# Mutational analysis of a nanobody designed against the MqsR toxin

The starting design is a 119-residue nanobody (VHH) modelled against MqsR (motility quorum-sensing regulator), the toxin of a toxin-antitoxin system from Actinomycetes. It sits with CDR3 running along a strand near the end of the target chain, while CDR2 and nearby framework residues cover an adjoining surface.

Target sequence: MEQDYLDEGLRRLATDPGFRPAGWTDRDIRDFYRLIQCVRAANVETDLRNMRLLRIEPHNSGDPTRAWATLSSGRVIDLTFRYSGNHAAVVFGVVTVEMEPQR

Starting nanobody: QWQLVESGGGLVQAGGSLRLSCTASGFTFRIYLNGWYRQTAGNEREWVAFITSGGGIDYADSVKGRFTISRDNAKNTVYLQMNSLKPEDTAVYYCATSTMSGRTLKQYWGQGTPVTVSS

Residues are numbered sequentially along each chain, not by an antibody scheme. Binder R103, L105 and Q107 form backbone-to-backbone hydrogen bonds along target T96, E98 and E100, and binder M100 and L105 rest against target W68. In CDR2, F50 lies on target R55 and T70, S53 hydrogen-bonds to target E57, and D58 forms a salt bridge with target R55.

All structures here are computed, and every effect on binding is a judgement drawn from a structure prediction model's assessment of the interface, not a measurement.

## 1. Q to L at position 107

Changing Q to L at position 107 is predicted to diminish binding relative to the starting design, which remains the parent, meaning the best design so far. Binder Q107 pairs its backbone with target E98 and E100 and leans on V97, whereas the mutant has no reliable placement. Leucine has the same backbone groups, so the glutamine side chain may help to hold this pairing in place.

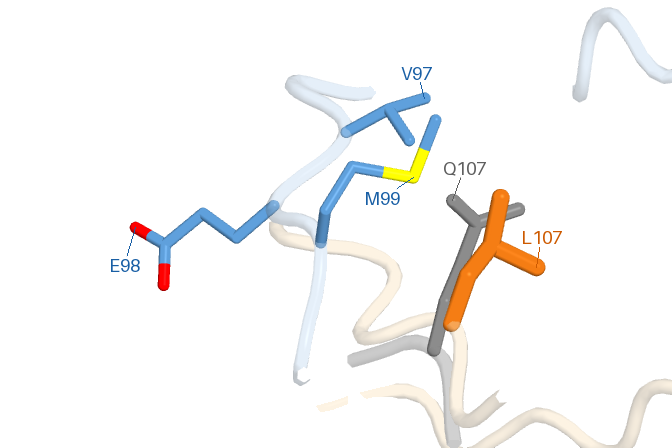
Q to L at position 107 beside target V97, E98 and M99, with the old side chain in gray, the new one in orange and target residues in blue. In every panel, a dashed line is a polar contact in that particular model; the discussion ignores those that don't recur across predictions.

## 2. F to L at position 29 and F to Y at position 50

A mutant combining F to L at position 29 with F to Y at position 50 underperforms in silico and is set aside. In the parent, binder F29 only grazes target N60, while binder F50 lies against target R55 and T70. The mutant's pose is uncertain. A smaller residue in CDR1 or an added hydroxyl at the interface could each be responsible.

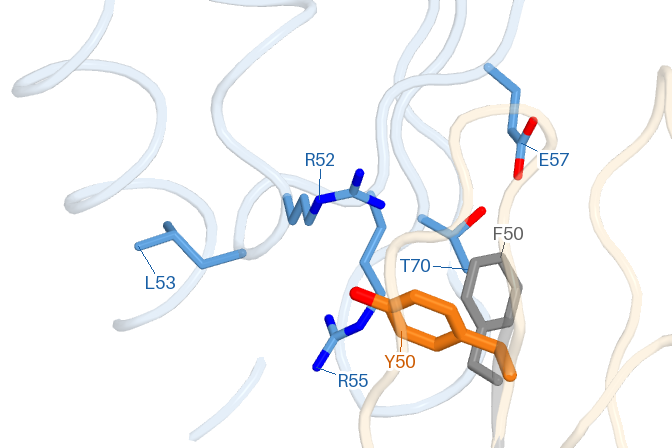
F to Y at position 50, overlaid on the parent's pose, with target R52, L53, R55, E57 and T70.

## 3. N to S at position 34 and L to R at position 105

Together, N to S at position 34 and L to R at position 105 are predicted to boost binding greatly, and both pass into the new parent. Neither residue at binder position 34 makes a lasting target contact. At position 105, arginine keeps the backbone pairing with target T96 and E98 and the contact with V97. It gives up leucine's packing against target W68 and V76 and gains a hydrogen bond to the backbone of G74, a role that suits a long side chain tipped with hydrogen-bond donors.

Elsewhere, binder Y32, L33 and F50 gain contacts with target E57, G74 and S73, respectively, which suggests a closer overall fit. This mutant alone cannot apportion the gain between its two mutations.

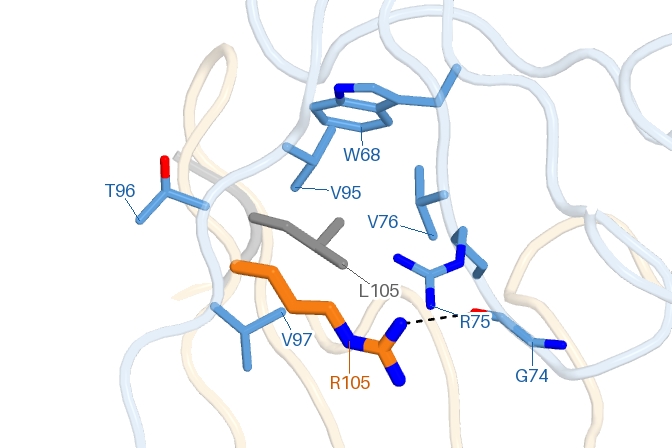
L to R at position 105 among target W68, G74 to V76 and V95 to V97.

## 4. F to Y at position 50 and G to I at position 102

With F to Y at position 50 and G to I at position 102, the nanobody falls far below the parent in silico, and neither mutation is kept. Binder F50 now spans target R55, T70 and S72 to G74, and the backbone of binder G102 hydrogen-bonds to target W68. No dependable pose emerges for the mutant. The hydroxyl may crowd a snug site, or isoleucine may restrict a loop shape that glycine allows. Both mutants containing Y50 fare worse, but neither tests it alone.

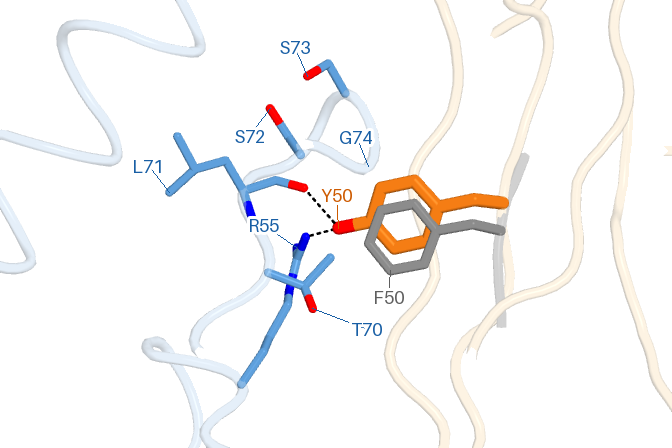
F to Y at position 50 with target R55 and T70 to G74.

## 5. S to N at position 53 and I to D at position 57

Predicted binding is essentially unchanged by S to N at position 53 plus I to D at position 57, so the parent stands. Binder S53 hydrogen-bonds to target E57, which the asparagine only brushes. Binder position 57 bonds to target R55 through its backbone, and aspartate preserves that link. Both positions appear to have some latitude, although opposing effects could be cancelling.

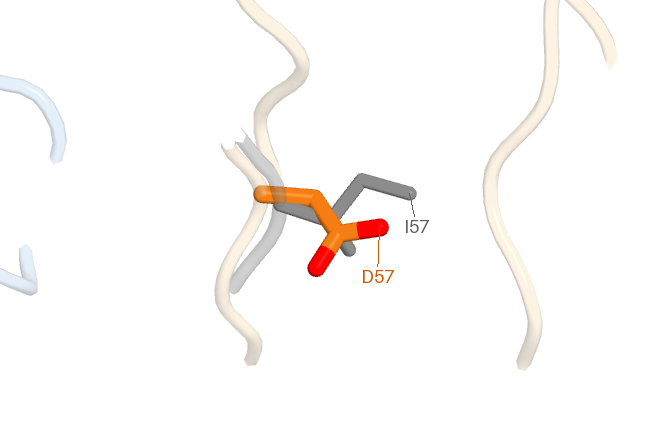
I to D at position 57, with no target residue near enough to be drawn.

## 6. Y to K at position 108

Mutating Y to K at position 108 is predicted to diminish binding sharply, and the change is dropped. Binder Y108 rests on target E100, but the lysine mutant cannot be placed with any certainty. Although a positive charge beside glutamate looks attractive, a flexible chain probably cannot replace the broad packing surface of the ring.

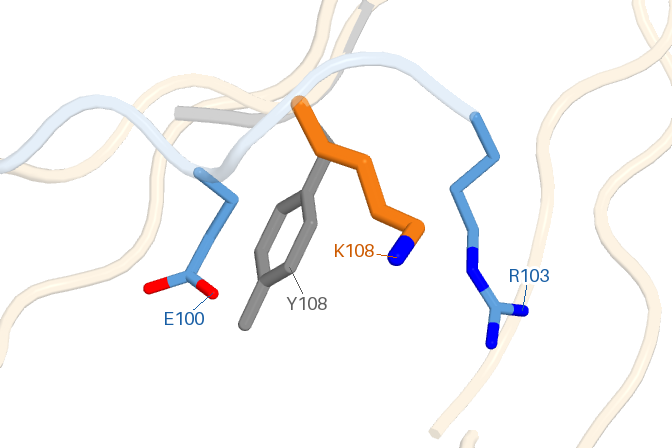
Y to K at position 108, superimposed on the parent's pose, near target E100 and R103.

## 7. Q to L at position 107 in the current parent

Made in the parent carrying S34 and R105, Q to L at position 107 underperforms by a wide margin in silico and is discarded. Here binder Q107 contacts target M99 while pairing its backbone with E98 and E100. Leucine again leaves the pose unresolved, despite the nonpolar neighbour. A loss in two backgrounds suggests that glutamine's polarity or shape matters, though the contacts do not show how.

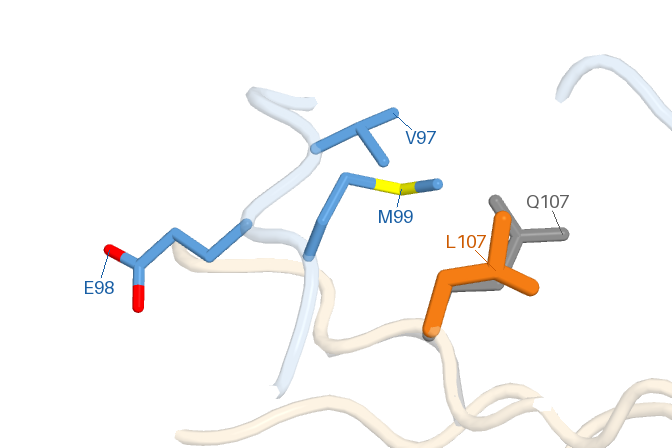
Q to L at position 107, laid onto the parent's pose, alongside target V97, E98 and M99.

## 8. T to R at position 52

T to R at position 52 is expected to diminish binding substantially, leaving the parent in place. Binder T52 hydrogen-bonds to target E57 and sits against T70. Arginine could in principle pair with that glutamate, yet the mutant finds no convincing pose. The likely difficulty is size, since a space that fits threonine may not accept so long a side chain.

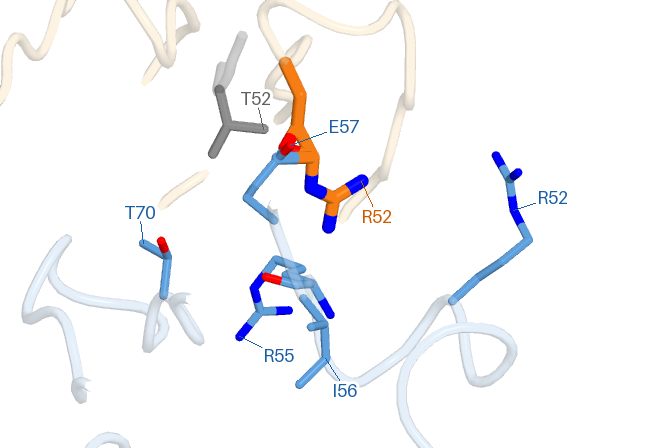
T to R at position 52 facing target R52, R55, I56, E57 and T70.

## 9. L to I at position 33 and F to E at position 50

The pairing of L to I at position 33 with F to E at position 50 underperforms severely in silico and is not retained. Binder L33 and F50 both touch target G74 in the parent, and the mutant has no well-defined position. Glutamate might complement target R55, but it removes the ring that covers target T70 and the S72 loop. That is a plausible cause, although the altered branching at binder position 33 may contribute.

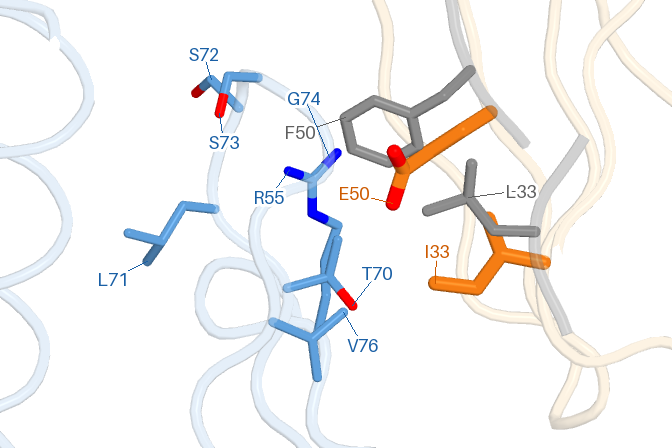
F to E at position 50 and L to I at position 33, with target R55, T70 to G74 and V76.

## 10. R to T at position 105

A large drop in predicted binding follows R to T at position 105, so arginine stays. Binder R105 reaches the backbone of target G74 while lying against V97, and the threonine mutant yields no trustworthy pose. Threonine generally suits strands, but it is probably too short to make the same link.

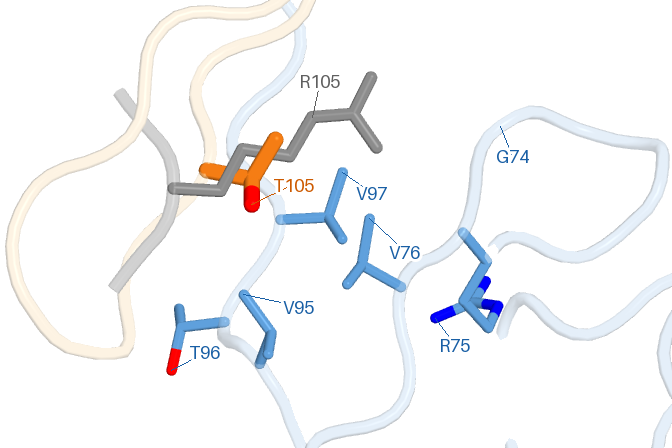
R to T at position 105 near target G74 to V76 and V95 to V97.

## 11. Y to E at position 108

The mutant with Y to E at position 108 greatly underperforms the parent in silico and goes no further. It replaces the ring that lies on target E100 with a like charge, and its placement is uncertain. Repulsion may play a part, but lysine also fares poorly here, so loss of the tyrosine ring is the simpler inference for both.

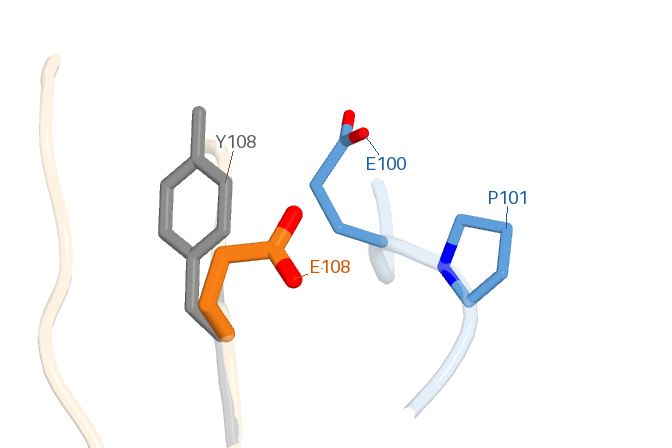
Y to E at position 108, overlaid on the parent's pose, beside target E100 and P101.

## 12. R to P at position 30

R to P at position 30 outperforms the parent in silico and is carried forward. Both residues make only glancing contact with target N60. Elsewhere, binder W109 gains packing against target Q102, and binder Q1 loses a hydrogen bond to target R103. These contacts do not readily explain the gain. Proline may stiffen CDR1 in a useful shape.

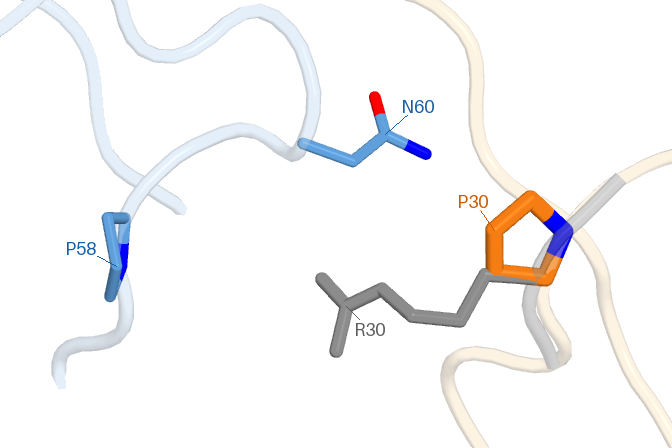
R to P at position 30 near target P58 and N60.

## 13. Y to P at position 32 and Q to K at position 107

Introducing Y to P at position 32 and Q to K at position 107 is predicted to diminish binding steeply, and both are dropped. Binder Y32 fits against target E57, W68 and V76 and hydrogen-bonds to T70, while binder Q107 lies along target E98 to E100. The mutant lacks a credible pose. Proline removes both the aromatic ring and the hydroxyl, and lysine alters a position already sensitive to leucine, so either could account for the loss.

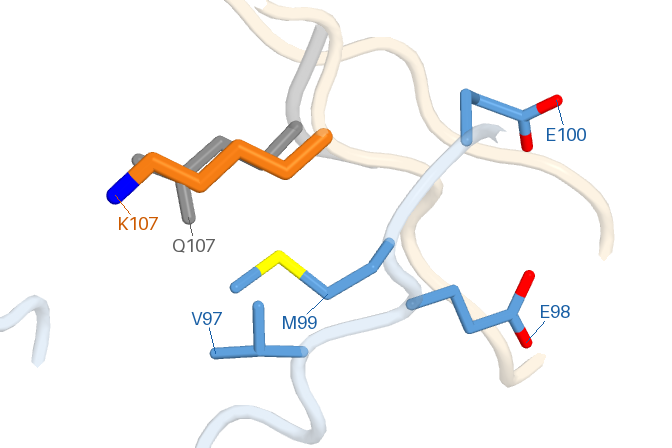
Q to K at position 107, superimposed on the parent's pose, with target V97 to E100.

## 14. R to Q at position 105

With R to Q at position 105, the design heavily underperforms in silico, and the parent is retained. Glutamine nevertheless keeps the hydrogen bond to target G74, the backbone pairing with T96 and E98, and the contact with V97.

The differences lie elsewhere. Binder D58 and R103 lose their packing against target S72 and L6, respectively, and binder G102 loses its hydrogen bond to target W68. Binder Y37 gains a bond to the backbone of target S73, but binder D58 comes close to the like-charged target D31. Reaching target G74 therefore seems insufficient, and arginine's length or charge may help to seat the wider interface.

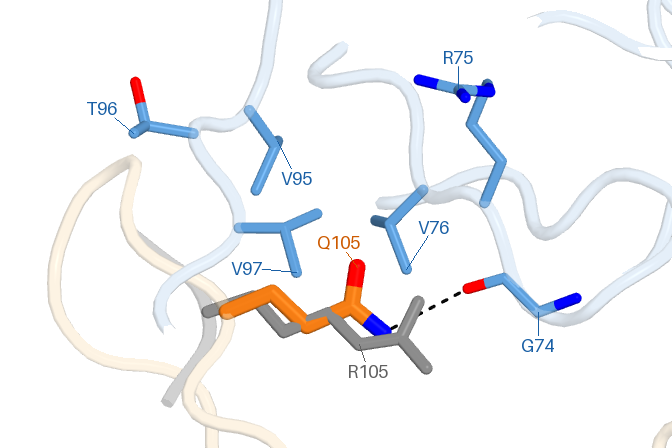
R to Q at position 105 among target G74 to V76 and V95 to V97.

## 15. T to K at position 52 and R to W at position 105

Predicted binding is greatly diminished by T to K at position 52 together with R to W at position 105, and neither is adopted. The parent's residues hydrogen-bond to target E57 and G74, respectively, whereas the mutant cannot be reliably positioned. The result agrees with the single mutants at both sites, but the share due to each mutation is unknown.

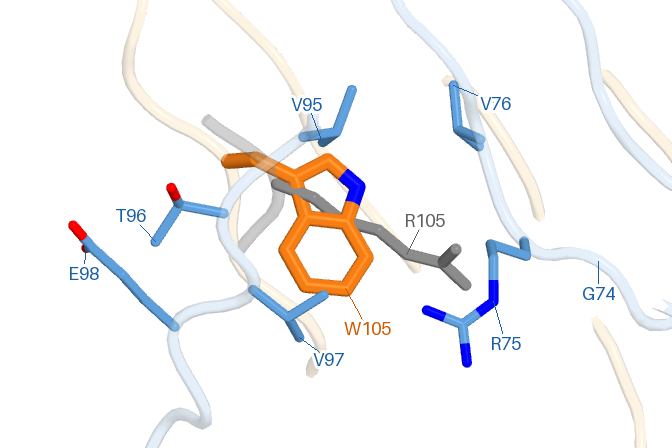
R to W at position 105, laid onto the parent's pose, with target G74 to V76 and V95 to E98.

## 16. M to Q at position 100 and Q to F at position 107

The combination of M to Q at position 100 and Q to F at position 107 falls far short of the parent in silico and is set aside. Binder M100 nestles against target W68, V76 and V95, and its backbone bonds to target N60. The mutant's pose is unresolved. A polar amide probably suits that hydrophobic patch less well, although replacing binder Q107 beside target M99 could be enough to explain the loss.

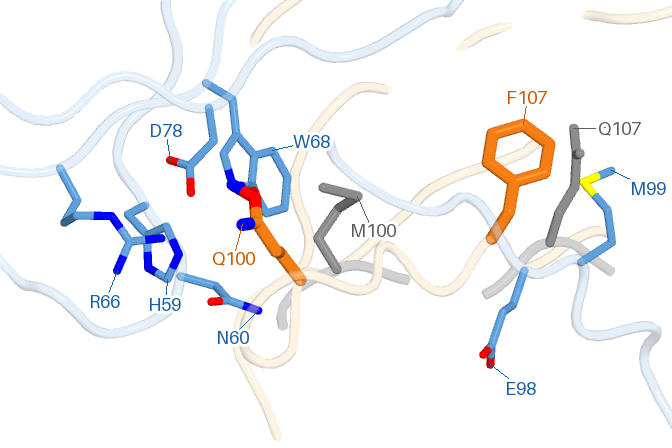
Q to F at position 107 and M to Q at position 100, with target H59, N60, R66, W68, D78, E98 and M99.

## 17. Y to F at position 59

Y to F at position 59 performs on a par with the parent in silico and is not carried forward. The backbone of binder Y59 hydrogen-bonds to target R27, which the phenylalanine only skims, and binder F50 loses its contact with target L71. Neither these contacts nor the tyrosine hydroxyl appears essential.

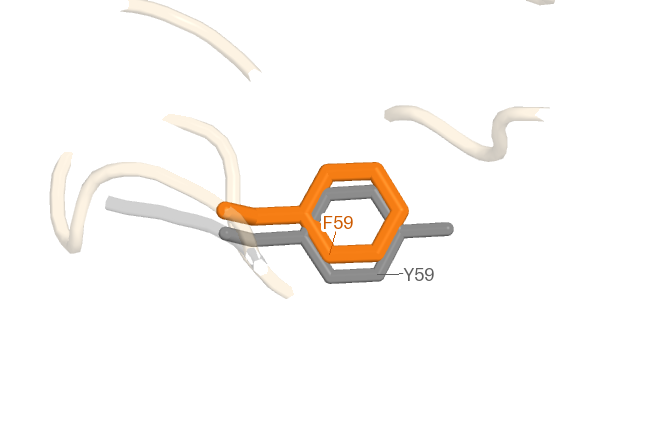
Y to F at position 59, where no target residue lies close enough to be shown.

## The final design and what the target favors

The best design is mutant 12, which carries R to P at position 30, N to S at position 34 and L to R at position 105. It far outperforms the starting design in silico, and its interface is predicted with confidence.

Final nanobody: QWQLVESGGGLVQAGGSLRLSCTASGFTFPIYLSGWYRQTAGNEREWVAFITSGGGIDYADSVKGRFTISRDNAKNTVYLQMNSLKPEDTAVYYCATSTMSGRTRKQYWGQGTPVTVSS

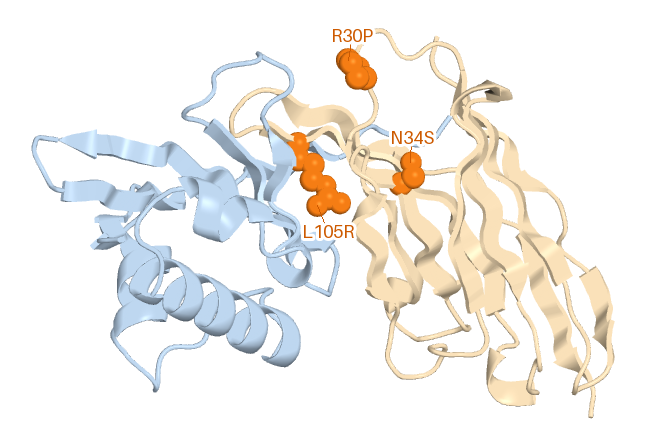
The whole final complex, with the target in pale blue, the binder in pale orange and the side chains that differ from the start as orange spheres.

The predictions favor a CDR3 whose backbone pairs with target T96, E98 and E100 through binder positions 103, 105 and 107. Side chains matter along this stretch, where single mutations support arginine over threonine or glutamine at 105, glutamine over leucine at 107, and tyrosine over either charge at 108. Binder R103 also forms a salt bridge with target D7, though no mutant tests it.

On the adjoining surface, the preferred design places small hydroxyl-bearing residues, binder T52 and S53, against target E57, and the untested binder D58 beside target R27 and R55. Binder Y32 and F50 supply aromatic packing around target T70, and binder M100 offers a flexible, nonpolar side chain to target W68, V76 and V95. Support for these three packing residues comes only from double mutants. Proline is favored at peripheral binder position 30, while positions 53, 57 and 59 tolerate the changes tried.

The predictions argue against long basic residues at binder position 52, against replacing binder R105 or Q107, and against trading a well-packed ring for a charge merely because the opposite charge lies nearby on the target.